# Antibody substitutions at a strand and helix of a YlxP-like protein

The binder covers a surface of a bacterial YlxP-like protein made of an exposed strand, a neighboring helix, and a second strand with nearby loops. This surface offers backbone hydrogen bonds, hydrophobic patches and scattered charges.

Target sequence: MVVGILTVKLGIPGARSLKEKRKVVRSVKDRVKAKFNASIAEVANHDLHQTATLGVSVVSADAPHADSQLQKILSLINETALVSHVSTELLNINER

Starting antibody Fv: VH: QITLKESGPTLVKPTQTLTLTCTFSGFNLATDSYGLSWIRQPPGKALEWLASIINYVKPVYNPSLKSRLTVTKDTSKNQVVLTMTNMDPVDTATYYCARVENFAFFYWGQGTLVTVSS VL: DIQMTQSPSSLSTSVGDRVTITCRASQDIGGFFAWYQQKPGKAPKLLIYDASTLHSGVASRFSGSGSGTDFTFTISSLQPEDVATYFCQQGADRHTTFGQGTKLEIK

Modelled complex:
Amino acid sequence: MVVGILTVKLGIPGARSLKEKRKVVRSVKDRVKAKFNASIAEVANHDLHQTATLGVSVVSADAPHADSQLQKILSLINETALVSHVSTELLNINER
Amino acid sequence: QITLKESGPTLVKPTQTLTLTCTFSGFNLATDSYGLSWIRQPPGKALEWLASIINYVKPVYNPSLKSRLTVTKDTSKNQVVLTMTNMDPVDTATYYCARVENFAFFYWGQGTLVTVSS
Amino acid sequence: DIQMTQSPSSLSTSVGDRVTITCRASQDIGGFFAWYQQKPGKAPKLLIYDASTLHSGVASRFSGSGSGTDFTFTISSLQPEDVATYFCQQGADRHTTFGQGTKLEIK
Repeated sequence: MVVGILTVKLGIPGARSLKEKRKVVRSVKDRVKAKFNASIAEVANHDLHQTATLGVSVVSADAPHADSQLQKILSLINETALVSHVSTELLNINER
Repeated sequence: QITLKESGPTLVKPTQTLTLTCTFSGFNLATDSYGLSWIRQPPGKALEWLASIINYVKPVYNPSLKSRLTVTKDTSKNQVVLTMTNMDPVDTATYYCARVENFAFFYWGQGTLVTVSS
Repeated sequence: DIQMTQSPSSLSTSVGDRVTITCRASQDIGGFFAWYQQKPGKAPKLLIYDASTLHSGVASRFSGSGSGTDFTFTISSLQPEDVATYFCQQGADRHTTFGQGTKLEIK
């Protein structure tokens, strides 16, 4: 079992308030959930109105598939906001 | 410690293709990727952004130069490569690579002067 | 693309004087804005990001202000080592752009 983890820092230049930022973040989360079986949340920078840090996780049988899902999810996020930093990790979990 | 270093030819003839390499250390491009950009500066003139690349995202290019530019990455070597076709004397400049944090360029290479002449 | 217009293009003033440089964006860029110092033969050095946040290790005489379209950079008391060219930069779109620069000299 593989868990894929994506952390992405993004900028939202059109947001002038926390309310406007939260609307954009919600739209991104909804779009990801509609196309992918993934967990997604804002994990840092909650008090900043122009930036957000999102965390994403996927579960897959193998590392190539988990990585491919993370790449597609990031591509979708990049359509909506500016991406300045990306961190990925693939955790191989052995079942016994 | 984060460092960036540009390498490549310092003299190129008109019409030739320029290839520059940015080698970086202090972070791993494969798993922890910041935006990396190429920026040039003709002698005594303003900075001009050329291209940016980040993992898993299609590179972005300066629209006025897009047909001449290609940026690729080699995560196994921790390198980013700029290719610029059909060089002309007006392209004589210092070429920098730089790393983005908080949507600004926090780390710069020392730059490499590329002269385009016969 | 977002155009960044910097003013003045050059400035000559005395040690101890207050220096003010402005930069105007062609559209609202929020706070996605930075100032750089560049000395001859050197790479640019980040001074200020997020319009007003002083980068680590930068002297407190430097400051920045503004949001939206109009941004101001200030040196409260000019020092001899501040002779340089200063550039503004927007990071609010995928095609980041720089101002044309302000050359600062001492009389």

HC and LC mark the binder's heavy and light chains, each numbered sequentially rather than by an antibody scheme. All structures here are predicted, and the binding outcomes are computed from them, not measured.

In the starting design, the first HC loop pairs with the target backbone from Ser84 to Thr88, and the second reaches the helix. HC Phe103 and LC Phe32 cover the region around target Gly11. Each mutant is built from and compared with the reference, the best design so far.

## HC Asn102Ile + LC Arg94Gly

HC Asn102 hydrogen-bonds to target Lys9, while LC Arg94 bonds to the side chain and backbone of target Asn78 and lies against Leu82. The calculation strongly disfavors this mutant. It has no reliable placement on the target. Removing polar groups at two sites is a plausible cause, but their shares cannot be separated.

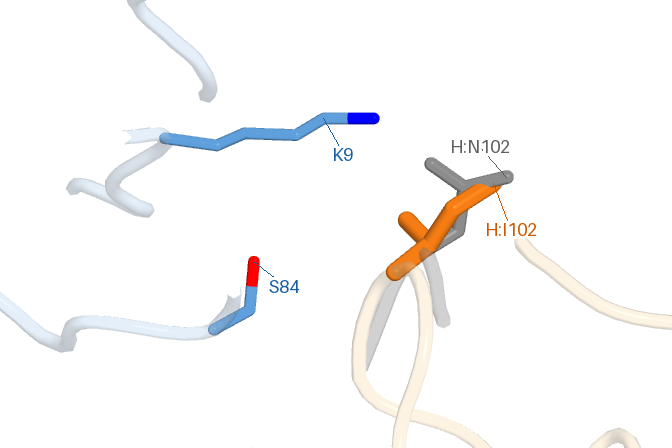
HC Asn102Ile is overlaid on the reference pose near target Lys9 and Ser84, with the old side chain gray, the new one orange and target residues blue. Dashes in these pictures mark polar contacts in a single prediction; the text counts only contacts that most of the models share.

## HC Thr31Ser + LC Phe32Val

HC Thr31 bonds through its backbone to target Ser87 and Thr88, and LC Phe32 covers target Gly11, Ile12, Pro13 and Gln50. Predicted binding is far weaker. The serine holds no steady contact, the valine only grazes Gln50, and contacts with target Val83 and Ser84 are also lost. Valine is probably too small to replace the ring, though either substitution could contribute.

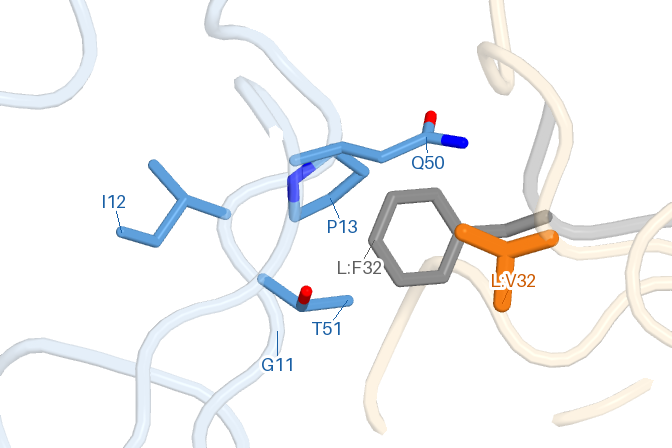
LC Phe32Val is shown with target Gly11, Ile12, Pro13 and Gln50.

## HC Ile54Phe + LC Phe32His

HC Ile54 rests along target Val83 through Val86, and LC Phe32 sits on the patch around target Pro13. The pair is predicted to destabilize the complex severely. The resulting pose is too uncertain to assign contacts. Phenylalanine may crowd the strand, and histidine may be too polar for the patch.

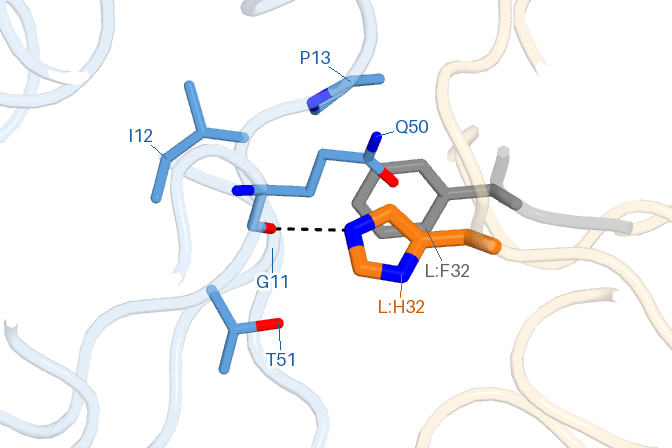
LC Phe32His appears beside target Gly11, Ile12, Pro13 and Gln50.

## HC Tyr34Gly

HC Tyr34 lies against target His85. This mutant is less likely to bind, by the model. Glycine only brushes target His85 and Val86, and the hydrogen bonds from HC Asp32 to His85 and HC Gly35 to Ser84 disappear. New LC contacts with target Thr51 and Ala81 do not compensate. In this setting, the ring may both cover His85 and steady its own loop.

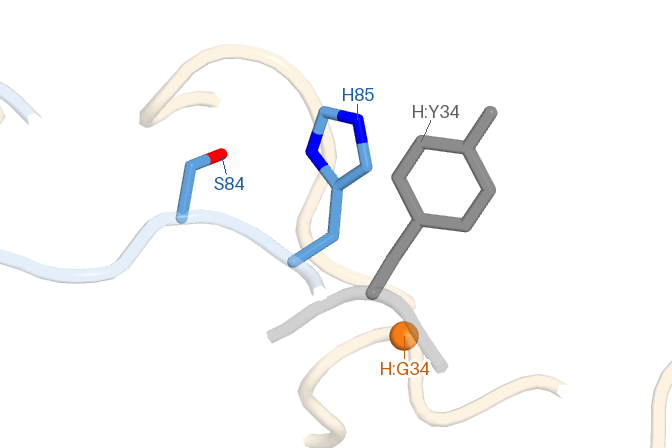
HC Tyr34Gly is shown with target Ser84 and His85.

## HC Val100Ser

HC Val100 makes only marginal contact with target Ser84. The substitution is favored by the calculation, and the mutant becomes the reference. Serine is just as peripheral, but HC Phe103 now reaches target Val83, while the HC Gly35 bond and HC Ile54 packing at Ser84 are lost. A smaller residue may let the loops settle differently, although the contacts do not clearly explain the gain.

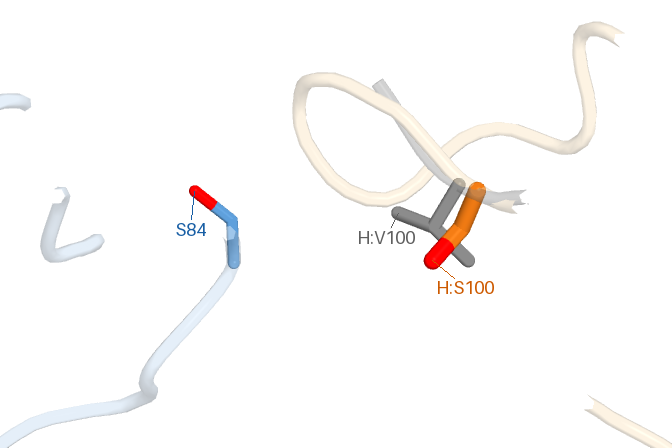
HC Val100Ser appears next to target Ser84.

## HC Gly35Pro + HC Val57Leu

HC Gly35 now scarcely reaches target Ser84, and HC Val57 touches Leu74 and Asn78 on the target helix. Predicted binding is stronger, so both substitutions are carried forward. Proline sits against Ser84, and leucine adds target Val83 to the helix contacts. Better filling of space and a stiffer loop could both help, but neither substitution is tested alone.

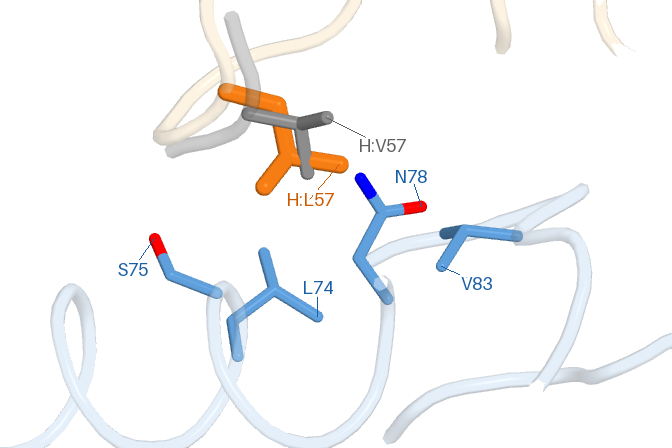
HC Val57Leu is shown among target Leu74, Ser75, Asn78 and Val83.

## HC Pro35Ser + LC Arg94Trp

HC Pro35 contacts target Ser84, while LC Arg94 engages target Asn78 and Leu82. By the model, the mutant is much less likely to bind. No dependable pose emerges. Serine gives up proline's rigidity, and a bulky indole probably cannot reproduce arginine's hydrogen bonds.

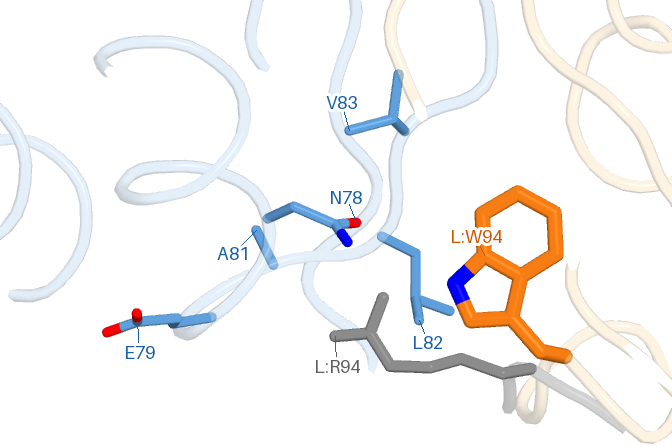
LC Arg94Trp is overlaid on the reference pose near target Asn78, Ala81 and Leu82.

## HC Tyr56Arg + HC Asn102Glu

HC Tyr56 hydrogen-bonds to target Asp67 and Thr88 and lies across Gln71 and Leu74. HC Asn102 bonds to target Lys9. The calculation disfavors the pair. Both new residues nevertheless form salt bridges, arginine with Asp67 and glutamate with Lys9, while HC Phe103 loses target Val83. The added charges may not repay the cost of shedding water and giving up the aromatic ring.

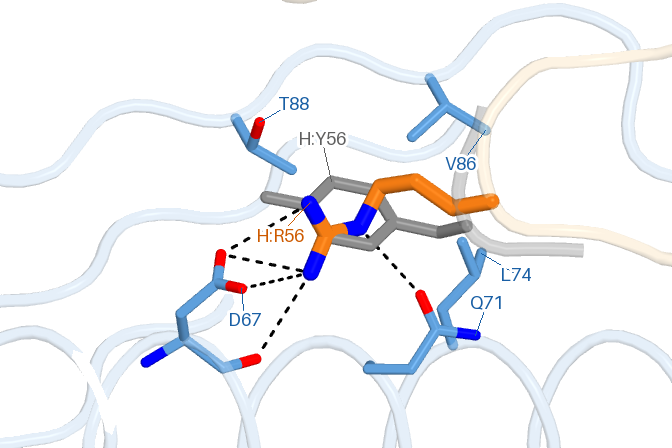
HC Tyr56Arg is shown with target Asp67, Gln71, Leu74 and Thr88.

## HC Tyr34Thr + HC Ser100Thr

HC Tyr34 touches target His85, whereas HC Ser100 has no consistent target partner. These substitutions are predicted to destabilize the complex. HC Thr34 still meets His85 and HC Thr100 gains no steady contact, but HC Phe103 loses target Leu10 and Val83. The effect may be indirect, with branched side chains shifting the loops.

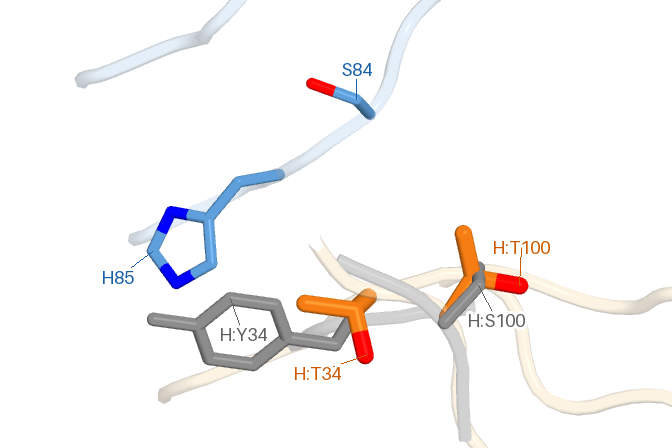
HC Tyr34Thr + HC Ser100Thr appear with target Ser84 and His85.

## LC Thr96Phe

LC Thr96 makes no lasting contact with the target. Predicted binding is essentially unchanged, and the reference stays. Phenylalanine finds no partner either, which may explain why it is tolerated. HC Phe103 loses target Leu10 and LC Ala92 loses target Pro13, at no evident cost.

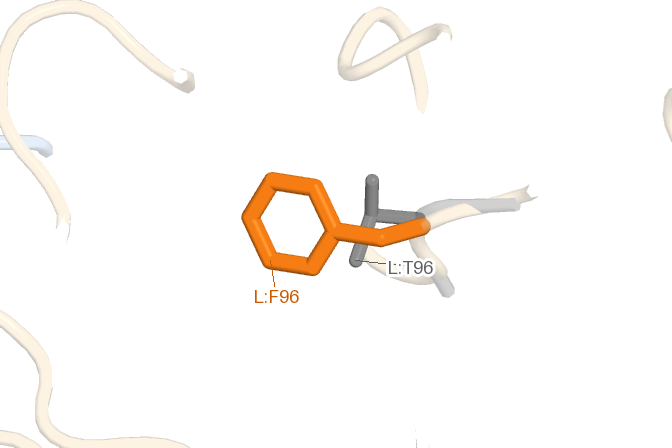
LC Thr96Phe is shown with no target residue close enough to draw.

## HC Tyr34Gln + LC Arg94Tyr

HC Tyr34 covers target His85, and LC Arg94 spans target Asn78 and Leu82. This combination is heavily disfavored by the calculation. The model cannot place the binder with confidence. Tyrosine may be a poor stand-in for arginine's flexible hydrogen-bond donors, and losing the HC ring may add to the penalty.

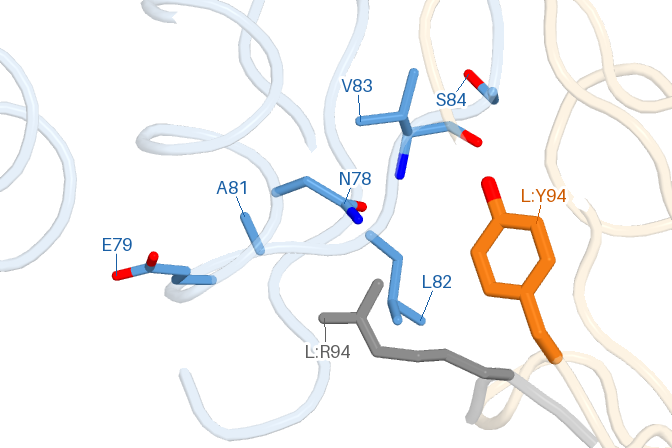
LC Arg94Tyr is overlaid on the reference pose near target Asn78, Ala81 and Leu82.

## HC Ser33Trp + LC Arg94Thr

HC Ser33 pairs backbone to backbone with target Val86, and LC Arg94 contacts target Asn78 and Leu82. The mutant's predicted binding is much weaker. Tryptophan keeps the backbone bond, but threonine loses Asn78 and only skims Leu82. That points toward the LC substitution, without excluding a cost from tryptophan's bulk.

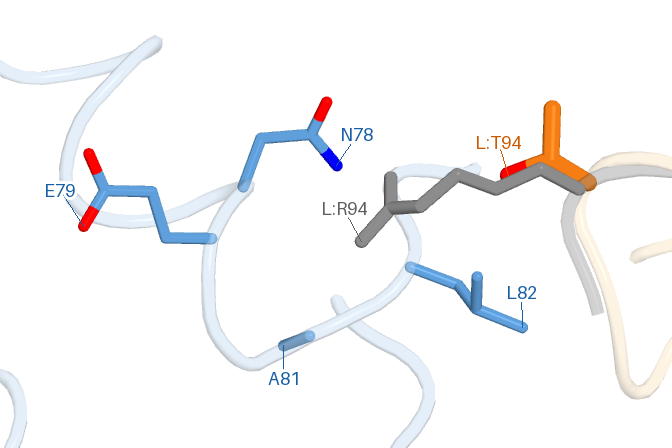
LC Arg94Thr is shown with target Asn78, Glu79, Ala81 and Leu82.

## HC Leu29Phe + LC Asp93Ser

HC Leu29 has no regular target contact, and LC Asp93 lies just within reach of target Leu82. The pair is predicted to stabilize the complex and joins the reference. Neither new residue adds a contact, though HC Leu57 gains target Ser75. Altered loop support or removal of a charge might help, but the contacts leave the cause unresolved.

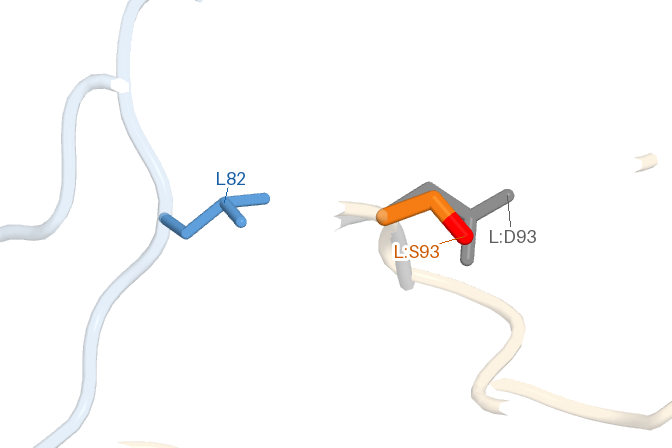
LC Asp93Ser appears beside target Leu82.

## HC Asp32Ile + LC Arg94Pro

HC Asp32 hydrogen-bonds to target His85. LC Arg94 now bonds to the backbone of target Ala81 as well as engaging Asn78 and Leu82. The model makes this mutant less likely to bind. Isoleucine touches target Ser87 and proline retains Leu82, but the hydrogen bonds at both positions vanish, and HC Ile54 loses His85. Nonpolar contact apparently does not replace those bonds.

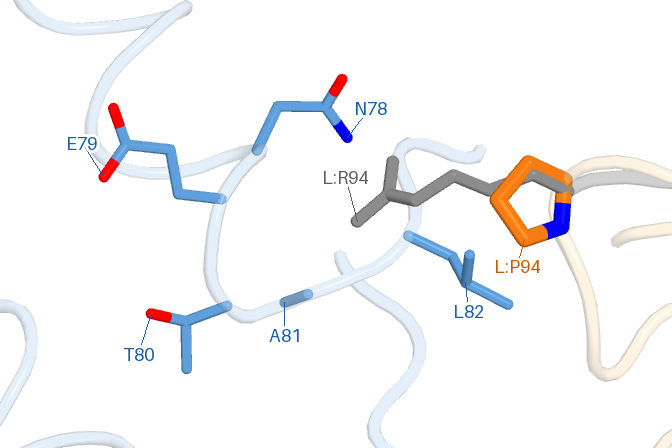
LC Arg94Pro is shown along target Asn78 through Leu82.

## HC Tyr34Gly + HC Ile54Leu

HC Tyr34 rests on target His85, and HC Ile54 on His85 and Val86. The calculation shows no clear preference, so the reference is retained. Leucine contacts target Val83 and Val86, while HC Leu57 loses Val83. His85 gains hydrogen bonds from HC Glu101 and the backbones of HC Gly34 and Ser33, and HC Asp32 bonds to target Ser87. These bonds may offset the missing ring. Because the reference has changed since HC Tyr34Gly was tried alone, the difference cannot be credited to leucine alone.

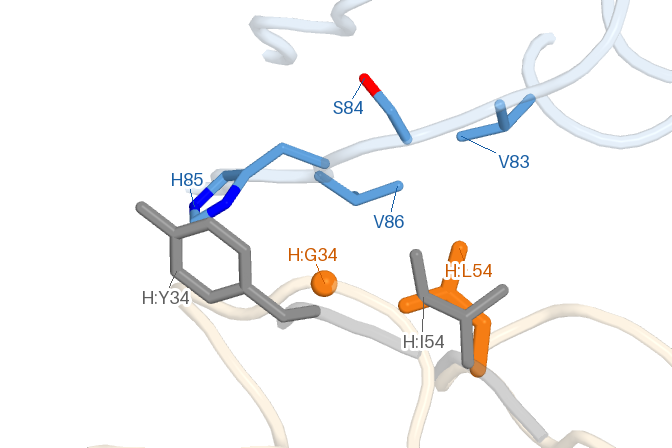
HC Tyr34Gly + HC Ile54Leu appear along target Val83 through Val86.

## The resulting design and what the target favors

The best design carries HC Leu29Phe + HC Gly35Pro + HC Val57Leu + HC Val100Ser + LC Asp93Ser. Its predicted binding is far stronger than the starting design's, and its interface is modelled with confidence.

Final sequence: VH: QITLKESGPTLVKPTQTLTLTCTFSGFNFATDSYPLSWIRQPPGKALEWLASIINYLKPVYNPSLKSRLTVTKDTSKNQVVLTMTNMDPVDTATYYCARSENFAFFYWGQGTLVTVSS VL: DIQMTQSPSSLSTSVGDRVTITCRASQDIGGFFAWYQQKPGKAPKLLIYDASTLHSGVASRFSGSGSGTDFTFTISSLQPEDVATYFCQQGASRHTTFGQGTKLEIK

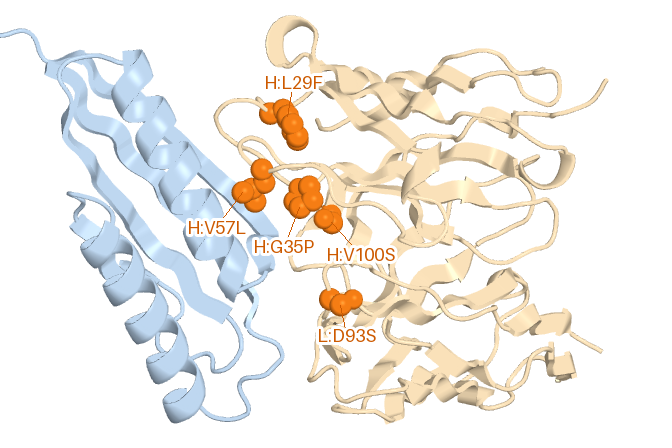
The whole final complex shows the target in pale blue and the binder in pale orange, with side chains that differ from the start as orange spheres.

The predictions favor a binder that pairs the backbones of HC Thr31 and Ser33 with target Thr88 and Val86, then surrounds that strand with closely fitting side chains. Aromatic rings suit HC Tyr56 at the helix, HC Phe103 between the strands, and LC Phe32 over target Pro13. HC Pro35 and Leu57 are favored together, as is a small serine at HC position 100. Target His85 appears to need either the HC Tyr34 ring or additional hydrogen bonds, with an aliphatic residue nearby at HC position 54.

The predictions also favor keeping the polar links from HC Asp32 to target His85, HC Asn102 to target Lys9, and LC Arg94 to target Asn78 and Ala81. Every mutant lacking that arginine is disfavored, although each carries a second substitution. With the same caveat, the calculations argue against a smaller or more polar residue at LC position 32, a ring at HC position 54, and trading the neutral contacts of HC Tyr56 and Asn102 for salt bridges.